The nanobody covers a largely helical face of YoeB, a putative mRNA interferase from Bacteroidota. Charged side chains line one stretch of helix, next to a hydrophobic patch that extends onto a strand.

Target: MGRYSVTVTDKAKKDLSYLHKSGGKSLLKRIERIFEELGENPYSGIGKPEQLKNNLAGLWSRRIDKKHRLVYQIIEQTVTVVVIAARGHYDDK

Starting nanobody: EVQLVESGGGLVQPGGSLRLSCAASGFTFTDGSPIGWVRRAPGKGEELVARLSILLDVTSYADSVKGRFTISADISKNTAYLQMNSLRVEDTAVYYCARLSVRGDSLSDVIDYWGQGTLVTVSS

In silico complex, binder last:
């Protein structure tokens, strides 16, 4: 039933490939579950969906694991979710 | 109106090769759901032999077929494929193309939709 089209930027694709390679099968399935939820209803689901603030206002995030969040934009005009990055919440340490 | 139509099954000798096709309609592979090939041998349960996440560009395989089977897709034709090489008698089964969903606390694959299947018989 997916109500939203989900697209992935080149940066996000690279980020996710790296995380999958390092995180194994359980991380992959968590990412896939999040992607399915983005297509069904991007405002709710696992990983504590939340709007970002300050210089990232208008974007959303979900927790992928303890260190990383999936960052995406919801574009209601085209009923599209654009996954922009999968990045660390803090620094690389 | 999701439909998955498999083709390409048949009779082959051990060591032979087959390529299965799965034409999808009613959804596109970019909707985020993984695509899989599931087989059912007589008297046995379902086995997910190959899995593809197009958005993540990730494939995985059951240990029983790893190195012999390859899943792929042609997005422009909305078609998935299973290349089966070095076939063995134990690969005999009805093969189903499936759209998968990840559900539950264990994040288990669940079959959302599957086709009618195509029979592969490996016999000398």
């Amino acid at each position: 039933m997916g109500r939203y089209s989900v697209t992935v930027t080149d940066k996000a694709k690279k980020d996710l490939s790296y995380l999958h390679k390092s995180g194994g099968k359980s991380l992959l399935k968590r990412i896939e579950r999040i992607f399915e939820e983005l297509g069904e209803n991007p405002y709710s689901g696992i990983g504590k969906p939340e709007q970002l603030k300050n210089n990232l206002a208008g974007l959303w995030s979900r927790r992928i694991d303890k260190k990383h969040r999936l960052v995406y934009q919801i574009i209601e005009q085209t009923v599209t979710v654009v996954v922009i990055a999968a990045r660390g919440h803090y620094d690389d340490k | 109106e999701v439909q998955l139509v498999e083709s390409g099954g048949g009779l082959v000798q051990p060591g032979g090769s087959l390529r299965l096709s799965c034409a999808a309609s009613g959804f596109t592979f970019t909707d985020g759901s993984p695509i899989g090939w599931v087989r059912r041998a007589p008297g046995k349960g379902e086995e997910l032999v190959a899995r593809l996440s197009i958005l993540l560009d990730v494939t995985s395989y059951a240990d029983s077929v790893k190195g012999r089977f390859t899943i792929s897709a042609d997005i422009s034709k909305n078609t998935a494929y299973l290349q089966m090489n070095s076939l063995r008698v134990e690969d005999t089964a009805v093969y189903y193309c499936a759209r998968l969903s990840v559900r539950g606390d264990s994040l288990s694959d669940v079959i959302d939709y599957w086709g009618q299947g195509t029979l592969v018989t490996v016999s000398s």

At the start, the binder's CDR2 loop lies over target V8, L16, I31 and F35, while CDR3 meets target K29, R30, R33 and E36. Numbering is sequential along each chain, not an antibody scheme. All structures and binding effects here come from evaluating computer-built interfaces, and none is measured. Each step makes swaps in the template, the best design so far.

## Step 1: positions 56 and 103

L to E at position 56 with R to K at position 103 is a predicted regression from the template. Binder L56 rests against target L16, I31, E32 and F35, and R103 forms a salt bridge with target E36. The variant has no reliable pose. Charge in a greasy patch seems the likelier problem, though neither swap is tested alone.

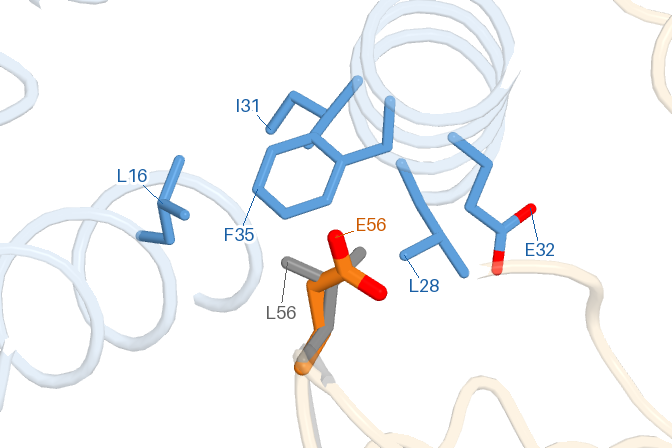
L to E at position 56, overlaid on the template's pose, with the old side chain gray, the new one orange and target residues including L16, I31 and F35 blue. Throughout, dashed lines are the polar contacts of just the one model drawn; the text goes by what most predictions agree on, which may be fewer bonds.

## Step 2: positions 102 and 103

V to L at position 102 with R to S at position 103 gives a weaker predicted binder. Binder V102 nestles against target K29 and R33, making backbone hydrogen bonds to R33 and E36. The new placement is uncertain, but leucine may fit poorly, and serine cannot replace binder R103's salt bridge.

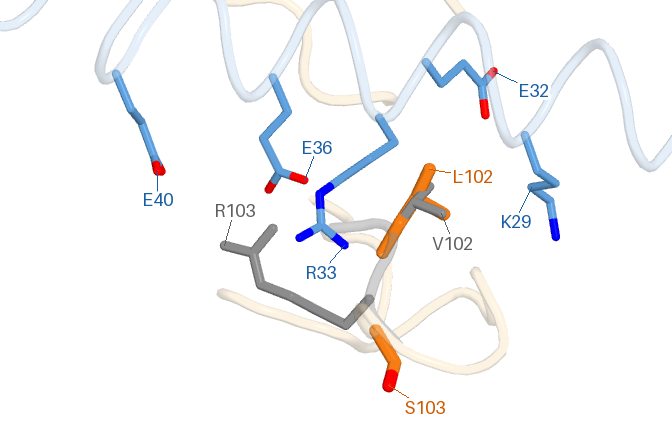
V to L at position 102 and R to S at position 103, near target K29, R33 and E36.

## Step 3: position 53

S to R at position 53 is predicted to underperform the template by a wide margin. Binder S53 only grazes target E32, and the variant cannot be placed with confidence. Despite the attractive opposite charge, there may be no room for arginine.

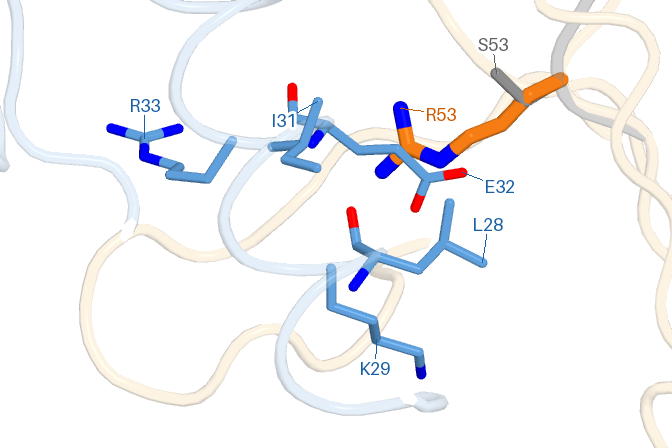
S to R at position 53, overlaid on the template's pose, near target K29 and E32.

## Step 4: positions 51 and 109

R to N at position 51 with D to G at position 109 is a computed setback. Binder R51 forms a salt bridge with target E32, as does binder D109 with target K29. No dependable pose emerges, plausibly because neutral replacements sustain neither pairing.

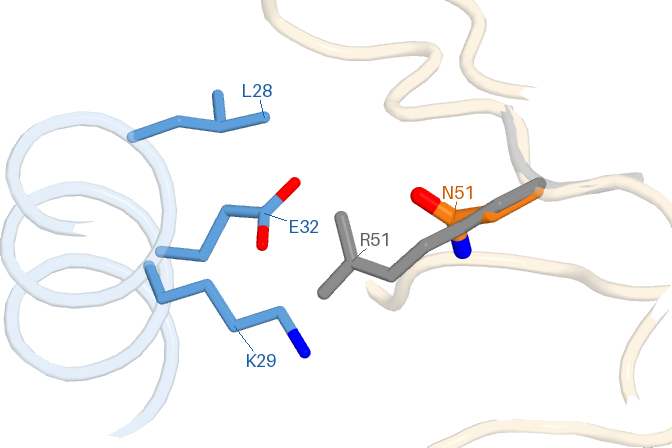
R to N at position 51, overlaid on the template's pose, near target K29 and E32.

## Step 5: positions 102 and 103

With V to P at position 102 and R to S at position 103, binding is expected to weaken. The pose is unresolved. Proline lacks valine's backbone NH and could disturb the hydrogen bonding to the target helix, but losing binder R103's bridge to target E36 could also explain both this result and step 2.

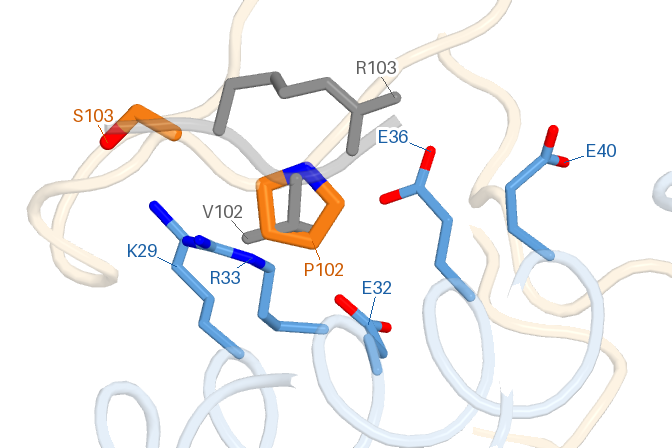
V to P at position 102 and R to S at position 103, beside target K29, R33 and E36.

## Step 6: position 55

L to Q at position 55 falls short of the template in the predictions. Binder L55 lies against target V8 and F35. The variant's contacts are uncertain, but a polar amide is probably a poor partner for those hydrophobic side chains.

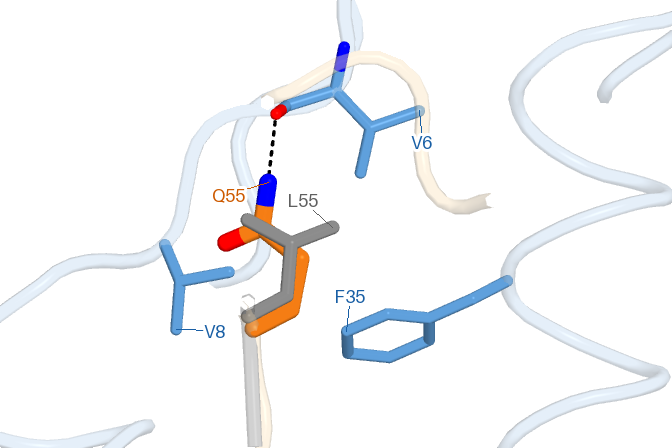
L to Q at position 55, with target V6, V8 and F35.

## Step 7: positions 32 and 107

G to Q at position 32 with L to F at position 107 is a predicted improvement on the template, which is still the starting design. Binder G32 has no steady contact, whereas Q32 reaches target V6. Binder F107 keeps leucine's contacts with target K29, R30 and R33, whose long aliphatic stems can support a ring, and adds I46.

Elsewhere, binder L56 gains target H20, and binder R103 leaves the like-charged target R33. Either swap could supply the benefit, and both carry forward.

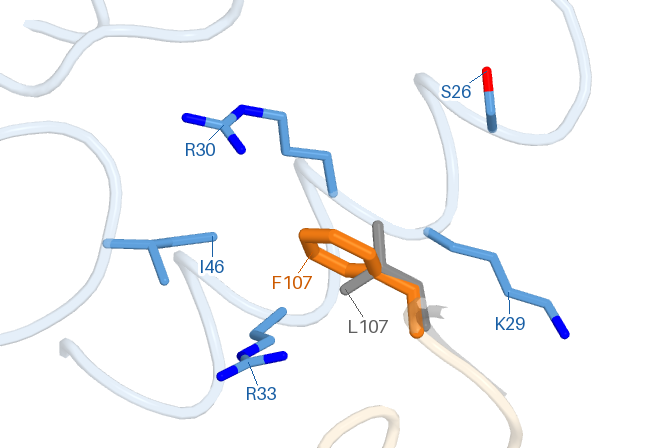
L to F at position 107, with target K29, R30, R33 and I46.

## Step 8: position 31

D to I at position 31 makes a stronger predicted binder. The aspartate only brushes target V8 and F35, while isoleucine settles against V6 and F35. A branched hydrocarbon likely suits this nonpolar surface better than a carboxylate does. The swap joins the template.

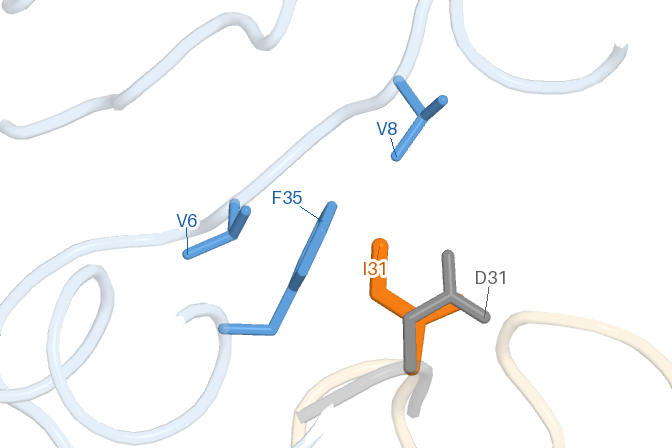
D to I at position 31, with target V6, V8 and F35.

## Step 9: position 31

I to E at position 31 is computed to underperform the template. Glutamate trades packing against target V6 and F35 for a salt bridge with K13. Binder R103 also gains a bridge to target E40, and binder F107 a backbone hydrogen bond to target K29. These polar gains apparently do not repay the lost hydrophobic contact, so isoleucine stays.

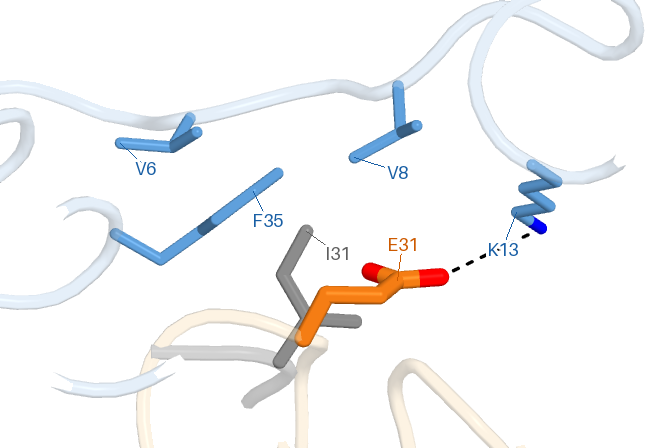
I to E at position 31, with target V6, K13 and F35.

## Step 10: positions 32 and 101

Q to D at position 32 with S to G at position 101 is a modelled regression. Binder Q32 contacts target V6, while D32 meets F35 instead. Glycine gives up serine's hydrogen bond to target E36, and binder R51 and V102 lose some packing. The cost cannot be assigned to either swap alone.

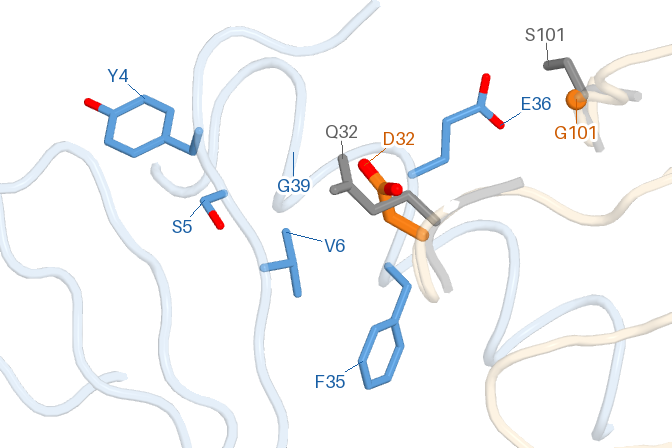
Q to D at position 32 and S to G at position 101, with target V6, F35 and E36.

## Step 11: positions 34 and 104

P to K at position 34 with G to R at position 104 is predicted to bind more strongly than the template. Binder P34 scarcely meets target E32, whereas K34 lies along it and forms a salt bridge with E36. Binder R104 replaces glycine's backbone hydrogen bond to target R33 with packing against R33 and I46.

Binder Q32 now touches target F35 and hydrogen-bonds to its backbone, while binder I31, L56 and S101 lose their links to target F35, L28 and E36, respectively. Better charge matching and wider coverage may outweigh those losses. Both swaps enter the template.

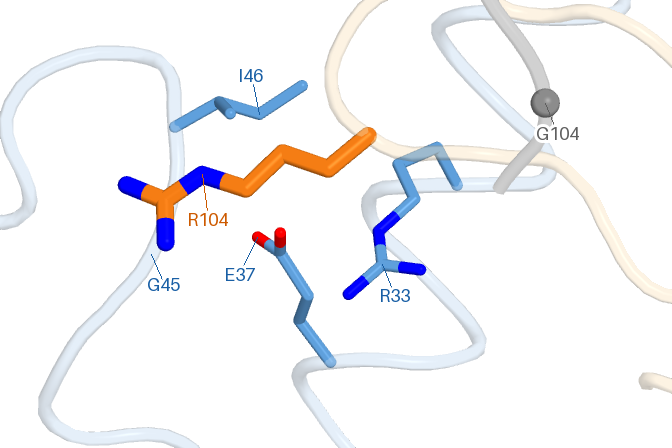
G to R at position 104, with the old binder overlaid on the new pose, near target R33 and I46.

## Step 12: position 51

R to D at position 51 falls far below the template in predicted binding. Binder R51 bridges to target E32 and leans on K29 despite their shared charge, while aspartate holds no steady contact. Binder K34 switches its bridge from target E36 to E32, and binder Q32 loses its hydrogen bond. The lysine seems to fill the vacancy at the expense of its own pairing.

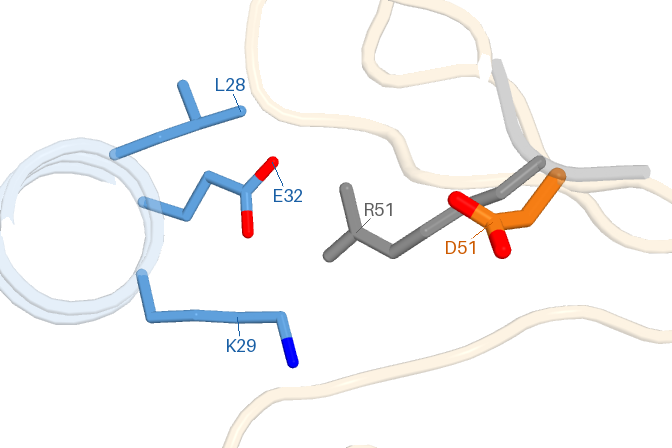
R to D at position 51, with target L28, K29 and E32.

## Step 13: positions 34 and 107

K to R at position 34 with F to G at position 107 is a large predicted regression. There is no trustworthy pose to inspect. Arginine retains the charge that pairs with target E36, so suspicion falls mainly on removing the ring that covers target K29, R30, R33 and I46, though the swaps are not separated.

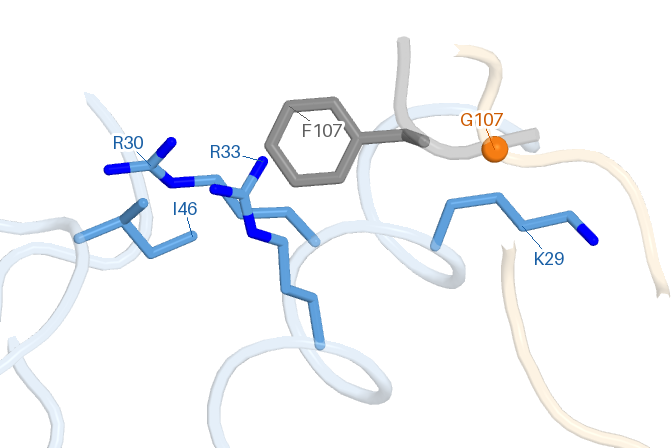
F to G at position 107, with target K29, R30, R33 and I46.

## Step 14: position 51

R to S at position 51 yields a far weaker predicted binder. Serine loses arginine's contacts with target K29 and E32, and binder K34 and Q32 respond as in step 12. Since a neutral residue does this too, the missing arginine probably matters more than aspartate's negative charge.

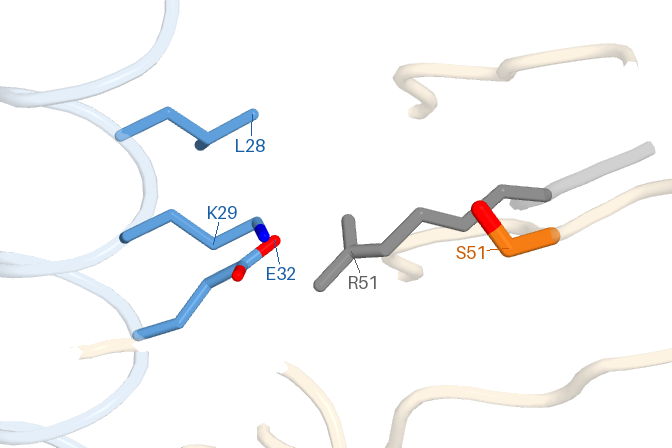
R to S at position 51, with target L28, K29 and E32.

## Step 15: positions 31 and 34

I to P at position 31 with K to L at position 34 is expected to underperform the template badly. Binder I31 by now sits against target T7 and V8, whereas proline just skims V6. Leucine still touches target E32 but cannot bridge to E36. Binder Q32 and S53 lose hydrogen bonds, and L56 loses target H20. New packing by binder L55 and L56 appears too little to compensate.

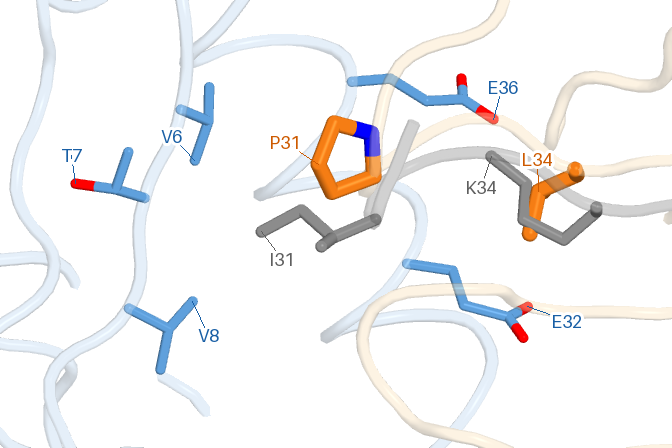
I to P at position 31 and K to L at position 34, with target V6, T7, V8, E32 and E36.

## Step 16: position 102

V to E at position 102 is a steep computed decline from the template. Valine fits against target K29 and R33, and the variant finds no convincing pose. Those positive neighbours might seem to invite glutamate, but the site may need compact packing that preserves the backbone hydrogen bonds.

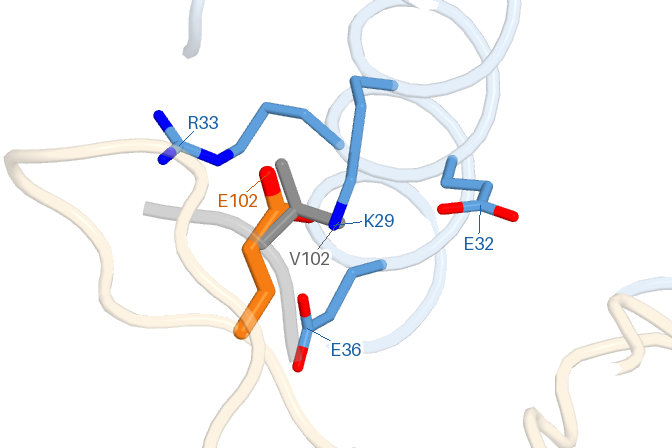
V to E at position 102, with target K29, E32, R33 and E36.

## Step 17: positions 51 and 56

R to V at position 51 with L to H at position 56 makes a much weaker predicted binder. Its placement is unclear. Valine cannot replace the salt bridge to target E32, and histidine is more polar than the leucine lying against target L16 and H20. Given steps 12 and 14, losing arginine could be enough.

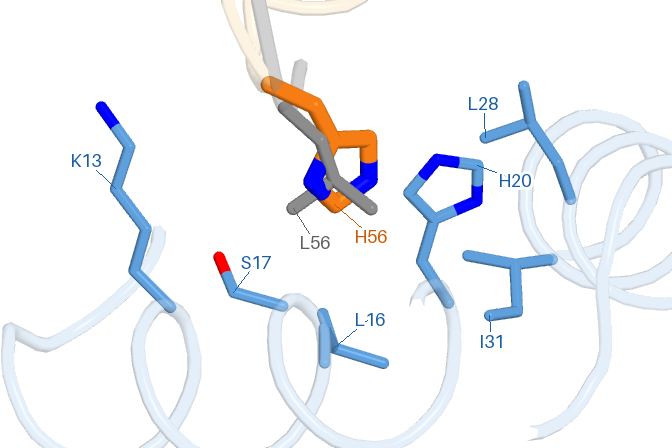
L to H at position 56, overlaid on the template's pose, near target L16 and H20.

## The resulting design

The best of the series is the template from step 11, predicted to bind far better than the start. Its changed residues are I31, Q32, K34, R104 and F107.

Final nanobody: EVQLVESGGGLVQPGGSLRLSCAASGFTFTIQSKIGWVRRAPGKGEELVARLSILLDVTSYADSVKGRFTISADISKNTAYLQMNSLRVEDTAVYYCARLSVRRDSFSDVIDYWGQGTLVTVSS

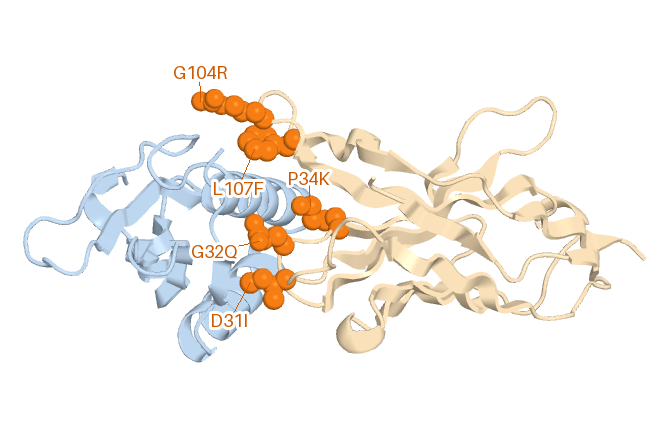
The final complex, with the target pale blue, the binder pale orange and side chains that differ from the start as orange spheres.

## What this target wants

The predictions favor positive side chains facing target E32 and E36. Binder R51 has the clearest support, while K34 is only tested alongside other swaps. Binder D109 supplies the opposite charge for target K29.

Around these pairs, they favor hydrophobic packing: binder I31 on the strand, L55 on target F35, and L56 and V58 around target H20. Binder Q32 adds a hydrogen bond to the target backbone. In CDR3, the favored combination sets compact V102 against the helix, with large F107 and R104 reaching target I46.

The predictions disfavor acidic residues at binder positions 31 and 102, a polar amide at 55, bulky arginine at 53 and every tested replacement of R51. A nearby opposite charge is not reason enough to give up a well-fitting side chain.